# Changing an antibody Fv against a cupin domain-containing protein

The target was a cupin domain-containing protein from Actinomycetota: MSKYTILNLGDVENVAPKFQMPEGMDVRFPRRDLGCTLGGVGVEKLPPGVRQPFGHTHSRQEEIYVIAEGSGRIKLDDEVHELRPWDILRIGPGVMRNLEAGSDGITVIAFGAPLGEENDGEIVPGWWTD

Starting Fv, with heavy (HC) and light (LC) chains each numbered sequentially: VH: QVQLQQSGAELVRPGTSVKMSCKAAGYTDTNLYIGWIKQRPGHGLEWIGDIKIYTGKTNYNEKFKVKATLTADTSSVTAYMQLSSLTSEDSAIYYCTRQDFPNLEYWGQGTLVTVSA VL: DIVMTQSPSSLAMSVGQKVTLSCKSSQSLLAWNDIINMLAWYQQKPGQSPKMLVYFASNRASGVPDRFIGSGSGTDFTLTISSVQAEDLADYFCQQNVQPPQTFGAGTKLELK

Predicted structure:
Amino acid sequence: MSKYTILNLGDVENVAPKFQMPEGMDVRFPRRDLGCTLGGVGVEKLPPGVRQPFGHTHSRQEEIYVIAEGSGRIKLDDEVHELRPWDILRIGPGVMRNLEAGSDGITVIAFGAPLGEENDGEIVPGWWTD
Amino acid sequence: QVQLQQSGAELVRPGTSVKMSCKAAGYTDTNLYIGWIKQRPGHGLEWIGDIKIYTGKTNYNEKFKVKATLTADTSSVTAYMQLSSLTSEDSAIYYCTRQDFPNLEYWGQGTLVTVSA
Amino acid sequence: DIVMTQSPSSLAMSVGQKVTLSCKSSQSLLAWNDIINMLAWYQQKPGQSPKMLVYFASNRASGVPDRFIGSGSGTDFTLTISSVQAEDLADYFCQQNVQPPQTFGAGTKLELK
Repeated sequence: MSKYTILNLGDVENVAPKFQMPEGMDVRFPRRDLGCTLGGVGVEKLPPGVRQPFGHTHSRQEEIYVIAEGSGRIKLDDEVHELRPWDILRIGPGVMRNLEAGSDGITVIAFGAPLGEENDGEIVPGWWTD
Repeated sequence: QVQLQQSGAELVRPGTSVKMSCKAAGYTDTNLYIGWIKQRPGHGLEWIGDIKIYTGKTNYNEKFKVKATLTADTSSVTAYMQLSSLTSEDSAIYYCTRQDFPNLEYWGQGTLVTVSA
Repeated sequence: DIVMTQSPSSLAMSVGQKVTLSCKSSQSLLAWNDIINMLAWYQQKPGQSPKMLVYFASNRASGVPDRFIGSGSGTDFTLTISSVQAEDLADYFCQQNVQPPQTFGAGTKLELK
């Protein structure tokens, strides 16, 4: 078993087209490519004005979002918050979350731990309406 | 609520082609995919492929890539499927479905195709 | 292609009984960072189009009665009808959409005993 893994995000599959997401979304989950066992990471890029078509939550995992580029909004349960580059968020278990890109798009790096053997996530299509 | 309206039943001869339609009028969302599914007794349900209406982008089940051609008309928000070189194996009910995320799977009423000499 | 195996092929039940239908896949149906099971359940009555009952393994579609309960993850899935009603007599299919081609199980026919 390797003690470390180095790869470039560009070599990780963009899964957005496979799930017929809005045009231009780029979503990559390198957890398996890296061989992670304790936590995971995802990188999501939303083009200008695009809202994720679902909210989601985790029953056990805590997530940390880092805003790497651009701007946008996030809905956390009943509240909407503005996002700027290098904002860092902790999102605890049970909080419903949903992202929307601003006029320049947004890139978010998401970390989550702990990993478990069973799915702890729930997806709610069309959750954020206004 | 989405309503998918399919064209009527077709009675056709072997070796010919048939083209059927699936209208999804009322949609303005540019992220609209329409899928096609074949159902006949003894062979279950088979996914043929899908098309993104507003771009014309297609994905095919390799089994049907030669048999079926998917097209769309953006102004009428209508998907089309043409089946070529018809044989008795093509006699079936063909459904169109909404395939885009969140994948709510709305189904048209079906188009019966009967291939008879 | 991902093979979807349903059991039993048919089942005869009385109104009010609990029904459990099985669907097993040849590969894991977990996707989107292992938080989505790309498994749906459909009901089809004679002469009608299939109707979605459950998506993402456990989410009931709009308007579907609470007695329809989807469960399971990965490769093993169950549709439970907690108290069968006369209108539930139909064919039931599971479907994966984790990778093309989308594939369906052969179905379970639920009949009146």

All structures and effects on binding were computational predictions, not measurements.

## Design 1: HC Y33L + LC N33Y

In the starting Fv, HC Y33 lay against target Q20, and LC N33 against target F29. Changing both was predicted to destabilize the complex severely, so the starting Fv remained the working design. The variant could not be placed reliably on the target, leaving no contacts to show which change was responsible.

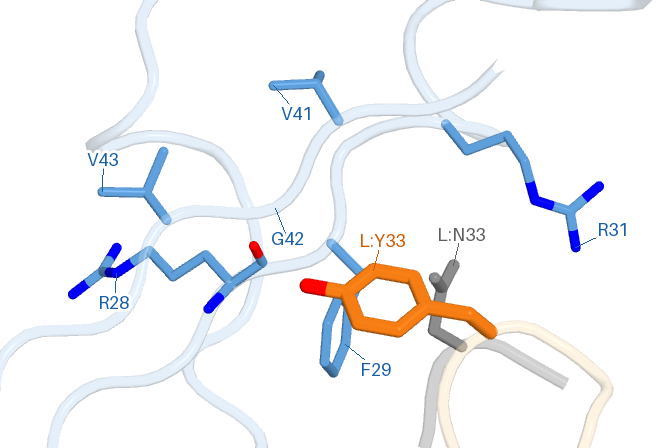
LC N33Y overlaid on the earlier pose near target F29, R31 and V41, with the old side chain gray, the new one orange and target residues blue. Throughout, dashed lines are the polar contacts of just the one model drawn; the discussion ignores those that don't recur across predictions.

## Design 2: LC M38Y

LC M38, in CDR-L1, rested on target F19. With tyrosine there, predicted binding was improved, and this became the working design.

LC Y38 still met F19, probably with the benefit of a broad, rigid ring against another aromatic. Elsewhere, HC F101 gained a backbone-to-backbone hydrogen bond with target Q20, and LC W32 reached target A16.

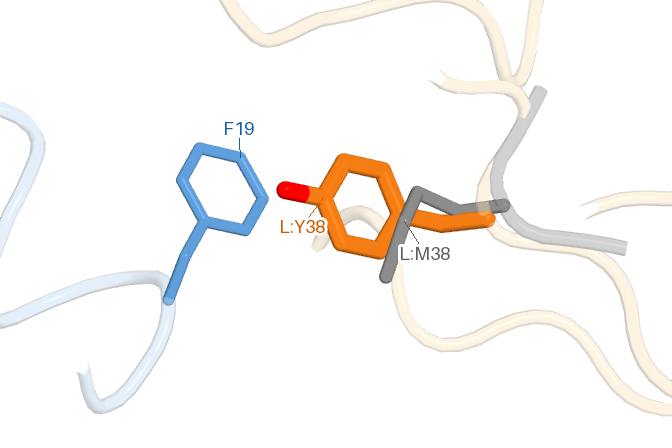
LC M38Y beside target F19.

## Design 3: LC I35L + LC Y38H + LC N97S

LC I35 sat against target H56, H58, G121 and I123, while LC Y38 contacted target F19 and LC N97 only grazed it. The modelled interface deteriorated sharply, and the changes were dropped.

No dependable binding arrangement emerged. Altered branching at LC 35 or a smaller, more polar ring at LC 38 might have spoiled the fit, but their effects could not be separated from that of LC N97S.

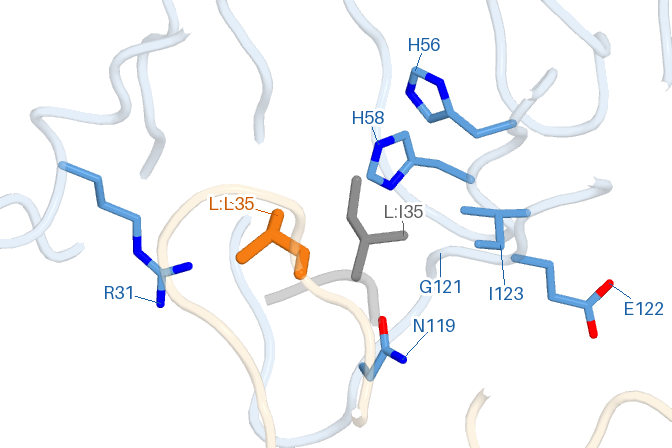
LC I35L overlaid on the earlier pose, near target H56, H58, G121 and I123.

## Design 4: LC Y38T + LC N59Q

LC Y38 lay on target F19, and LC N59, in CDR-L2, brushed target I123 and P125. This pair was predicted to be damaging and was not kept.

LC T38 still touched F19, and LC Q59 hydrogen-bonded to the I123 backbone. However, HC F101, while gaining target I123, lost its bond to target Q20 and its contact with P53. Threonine may have been too small to replace the ring.

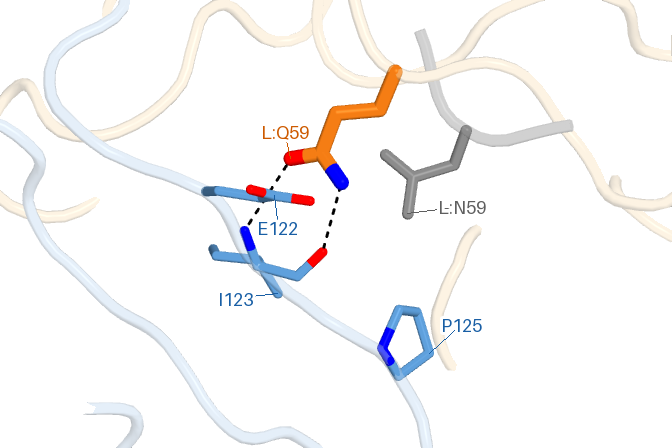
LC N59Q with target E122, I123 and P125.

## Design 5: HC F101L + LC Y55R + LC V98F

HC F101, in CDR-H3, contacted target M21, P53 and F54 and shared a backbone hydrogen bond with Q20. Framework residue LC Y55 leaned on target P125, and LC V98, in CDR-L3, on target F19. Together the changes were predicted to stabilize the complex, and all entered the working design.

HC L101 kept only M21 and P53, LC R55 stayed on P125, and the LC F98 backbone hydrogen-bonded to target K18. HC P102 now met target F19 and Q20, and LC I36 met target F54. Closer seating of these loops may have outweighed the losses, though no single change could be credited.

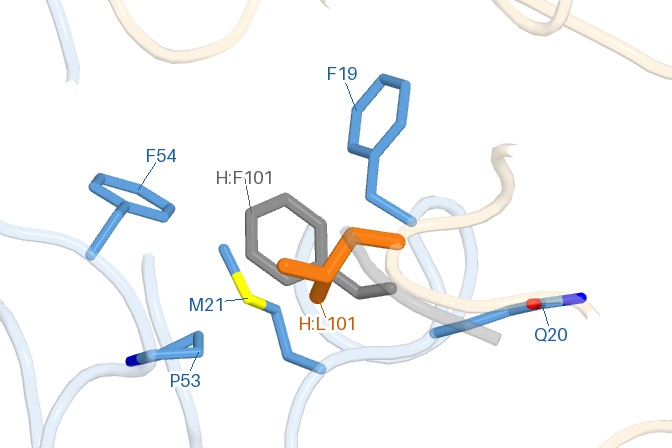
HC F101L among target Q20, M21, P53 and F54.

## Design 6: HC K52A + LC D34E

Both old residues formed salt bridges: HC K52, in CDR-H2, with target E23, and LC D34, in CDR-L1, with target R31 and R32. Predicted binding was greatly reduced, so the working design stood.

LC E34 still paired with the arginines, but HC A52 held no consistent contact and the Fv shifted. Losing the charge pair with E23 was a plausible cause, although the longer glutamate could also have displaced its loop.

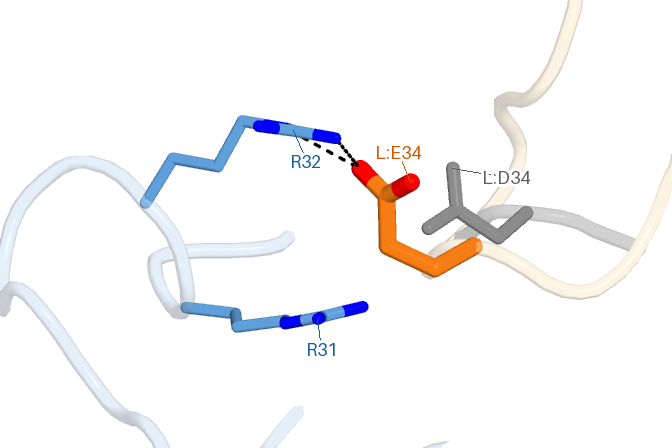
LC D34E with target R31 and R32.

## Design 7: LC I35S + LC N97F

LC I35 nestled against target H56, G121 and I123, whereas LC N97 scarcely reached target F19. The combination was predicted to be highly damaging and was discarded.

LC S35 hydrogen-bonded to target H58 and, backbone to backbone, to D120 and G121, while LC F97 found no lasting partner. The Fv moved, and LC W32 lost target V15. The new polar bonds apparently did not compensate for lost hydrophobic packing, added bulk at LC 97, or both.

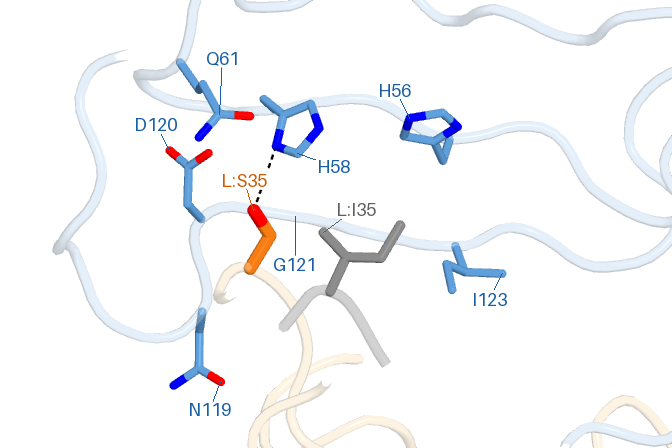
LC I35S near target H56, H58, D120, G121 and I123.

## Design 8: LC R55Q + LC N59T

LC R55 and LC N59 both lay against target P125. On replacing them, the modelled interface deteriorated, and neither change was retained.

LC Q55 and LC T59 only skimmed the proline. Looser coverage of that nonpolar ring probably mattered more than the contact LC I35 gained with target H58.

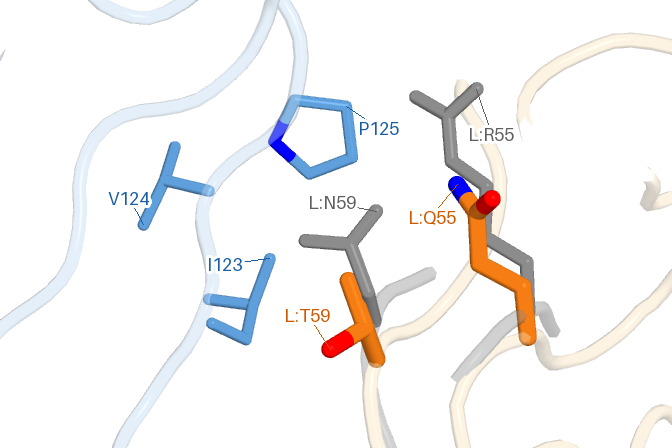
LC R55Q + LC N59T beside target I123, V124 and P125.

## Design 9: HC N31T + HC P102Q + LC F98W

HC N31, in CDR-H1, hydrogen-bonded to the backbone of target Q20 and M21. HC P102 touched target F19 and Q20, and the LC F98 backbone bonded to target K18. The changes were predicted to destabilize the complex and were set aside.

HC Q102 added hydrogen bonds to F19 and Q20, but HC T31 merely brushed target P22 and E23. LC W98 traded the K18 bond for contact with F19, which LC A31 lost. These losses could have masked any benefit from the glutamine.

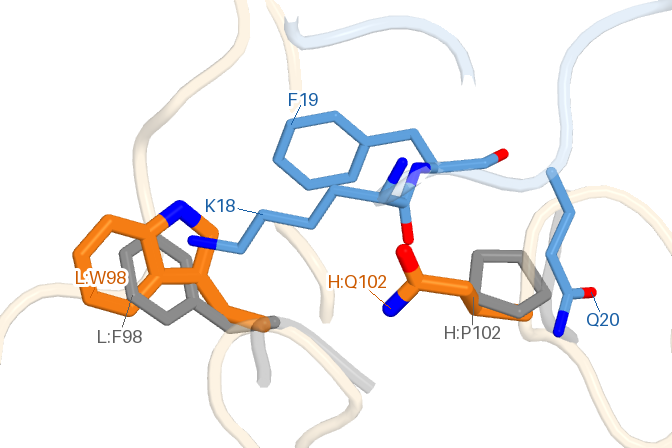
HC P102Q + LC F98W around target K18, F19 and Q20.

## Design 10: LC D34W

This change removed the carboxylate that paired with target R31 and R32. Predicted binding was reduced, and the aspartate stayed.

LC W34 made no persistent contact, and the Fv settled differently, with LC L30 leaving target N119 and LC W32 leaving V15. Tryptophan can stack on arginine, but here it seemed a poor substitute for a negative charge.

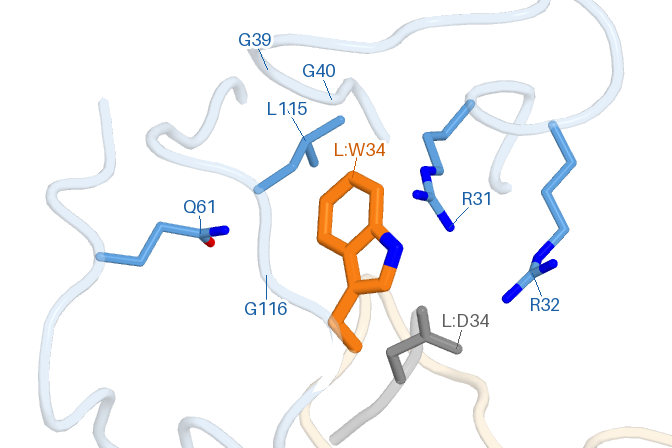
LC D34W near target R31, R32, Q61 and L115.

## Design 11: HC D50N

HC D50, in CDR-H2, hydrogen-bonded to target Q20. Converting it to the amide was predicted to destabilize the complex strongly, so the working design was unchanged.

HC N50 lost steady contact with the target, HC P102 left target F19 and Q20, and LC F98 lost its bond to target K18. Since asparagine is almost the same size, the likely requirement was a charged hydrogen-bond acceptor to hold Q20 and its neighbours in place.

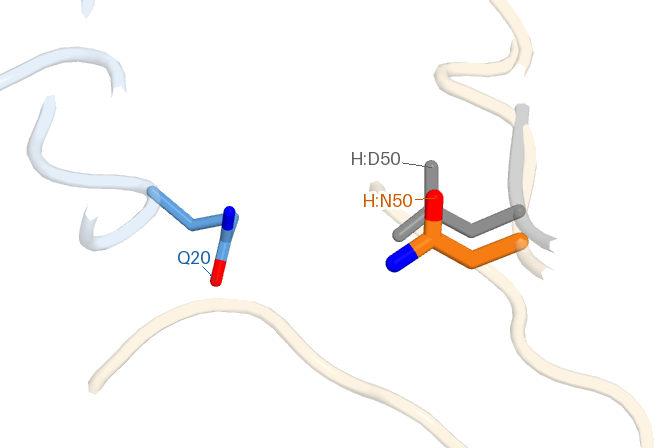
HC D50N beside target Q20.

## Design 12: LC D34T

The aspartate bridging target R31 and R32 was this time replaced with a small, neutral residue. The modelled interface deteriorated markedly, and the change was rejected.

The LC T34 backbone bonded to target H58 in a shifted arrangement that also broke the salt bridge between HC K52 and target E23. Taken with the tryptophan result, this suggested that the aspartate helped orient the whole Fv.

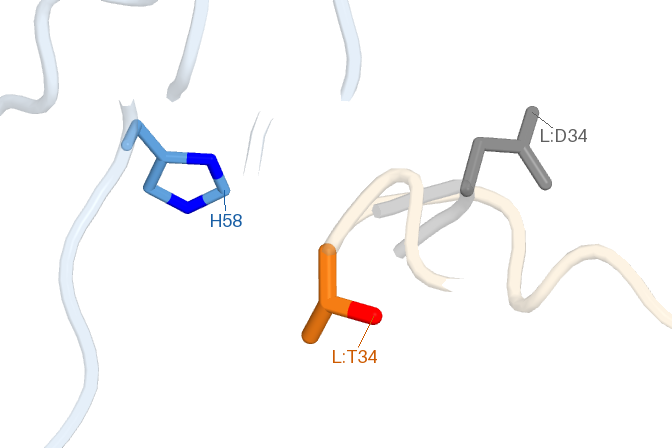
LC D34T near target H58, with the earlier binder overlaid on the new pose.

## Design 13: LC Y38K

LC Y38 presented its ring to target F19. Lysine was predicted to be damaging, and tyrosine was retained.

LC K38 still reached F19, but HC L101 lost target P53, LC W32 lost A16, and HC N31 lost its bond to M21. A flexible, charged chain probably supported this region less well, consistent with the earlier preference for tyrosine over methionine.

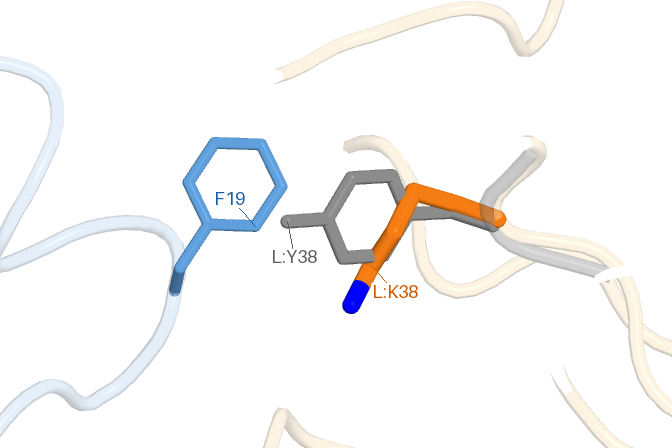
LC Y38K beside target F19.

## Design 14: HC P102N + LC F98V

HC P102, in CDR-H3, rested on target F19 and Q20, while LC F98, here returned to valine, bonded through its backbone to target K18. The pair was predicted to be advantageous and was carried into the working design.

HC N102 preserved the packing, hydrogen-bonded to the K18 backbone and used its own backbone to bond with Q20. LC V98 made only glancing contact. Unlike proline, asparagine offers a backbone NH and a side-chain amide, which plausibly explained the gain, although it was never tested alone.

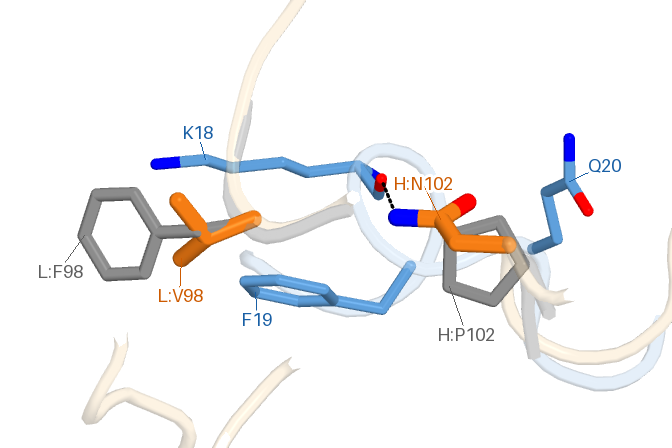
HC P102N + LC F98V around target K18, F19 and Q20.

## Design 15: HC Y33F + HC L101F + LC N33Q

HC Y33 contacted target Q20, HC L101 met M21 and P53, and LC N33 lay against F29. With these changes predicted binding was reduced, and none was adopted.

All those contacts survived. HC F101 added target Q20 and F54, and LC Q33 bonded to the target V41 backbone. Meanwhile HC N31 lost its bond to target M21, HC N102 lost F19 and LC W32 lost A16. This mixed exchange did not clearly explain the outcome.

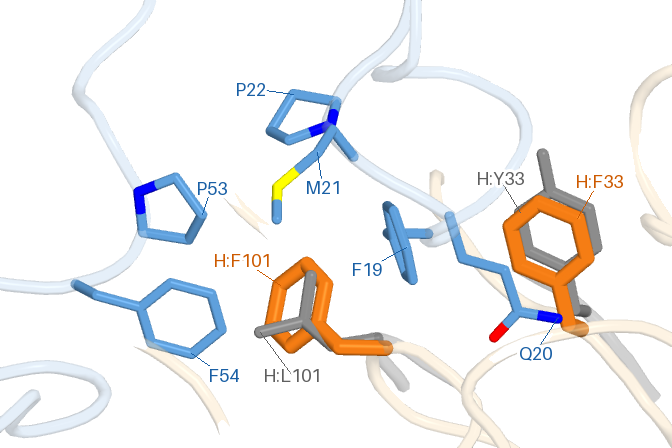
HC Y33F + HC L101F near target Q20, M21, P53 and F54.

## The final design and what the predictions favored

Design 14 was the best overall, with predicted binding greatly improved over the start. It carried HC F101L + HC P102N + LC M38Y + LC Y55R, and its interface was modelled with confidence.

Final sequence: VH: QVQLQQSGAELVRPGTSVKMSCKAAGYTDTNLYIGWIKQRPGHGLEWIGDIKIYTGKTNYNEKFKVKATLTADTSSVTAYMQLSSLTSEDSAIYYCTRQDLNNLEYWGQGTLVTVSA VL: DIVMTQSPSSLAMSVGQKVTLSCKSSQSLLAWNDIINYLAWYQQKPGQSPKMLVRFASNRASGVPDRFIGSGSGTDFTLTISSVQAEDLADYFCQQNVQPPQTFGAGTKLELK

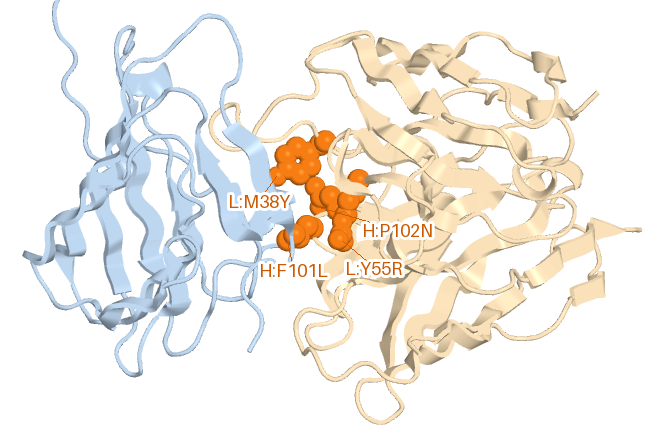
The final complex, with the target pale blue, the binder pale orange and side chains that differ from the start as orange spheres.

The predictions favored nonpolar packing around target F19 and M21. Tyrosine was preferred at LC 38, and leucine at HC 101 featured in the better combinations. LC W32 spanned a broad hydrophobic patch including target F19, M21, F29 and F54, though it was never varied. Along target K18 to M21, the favored partners were short hydrogen-bonding groups: aspartate at HC 50 and, on evidence from combined changes, asparagine at HC 31 and HC 102.

The predictions also favored complementary charges, with LC D34 facing target R31 and R32 and, less certainly, HC K52 facing E23. Around target G121 to P125, the best model kept hydrophobic LC I35, I36 and F56, with LC R55 and N59 against the proline.

The clearest things to avoid were neutralizing HC D50 or LC D34 and giving up the tyrosine at LC 38. New hydrogen bonds did not ensure better predicted binding when established contacts were lost along the way.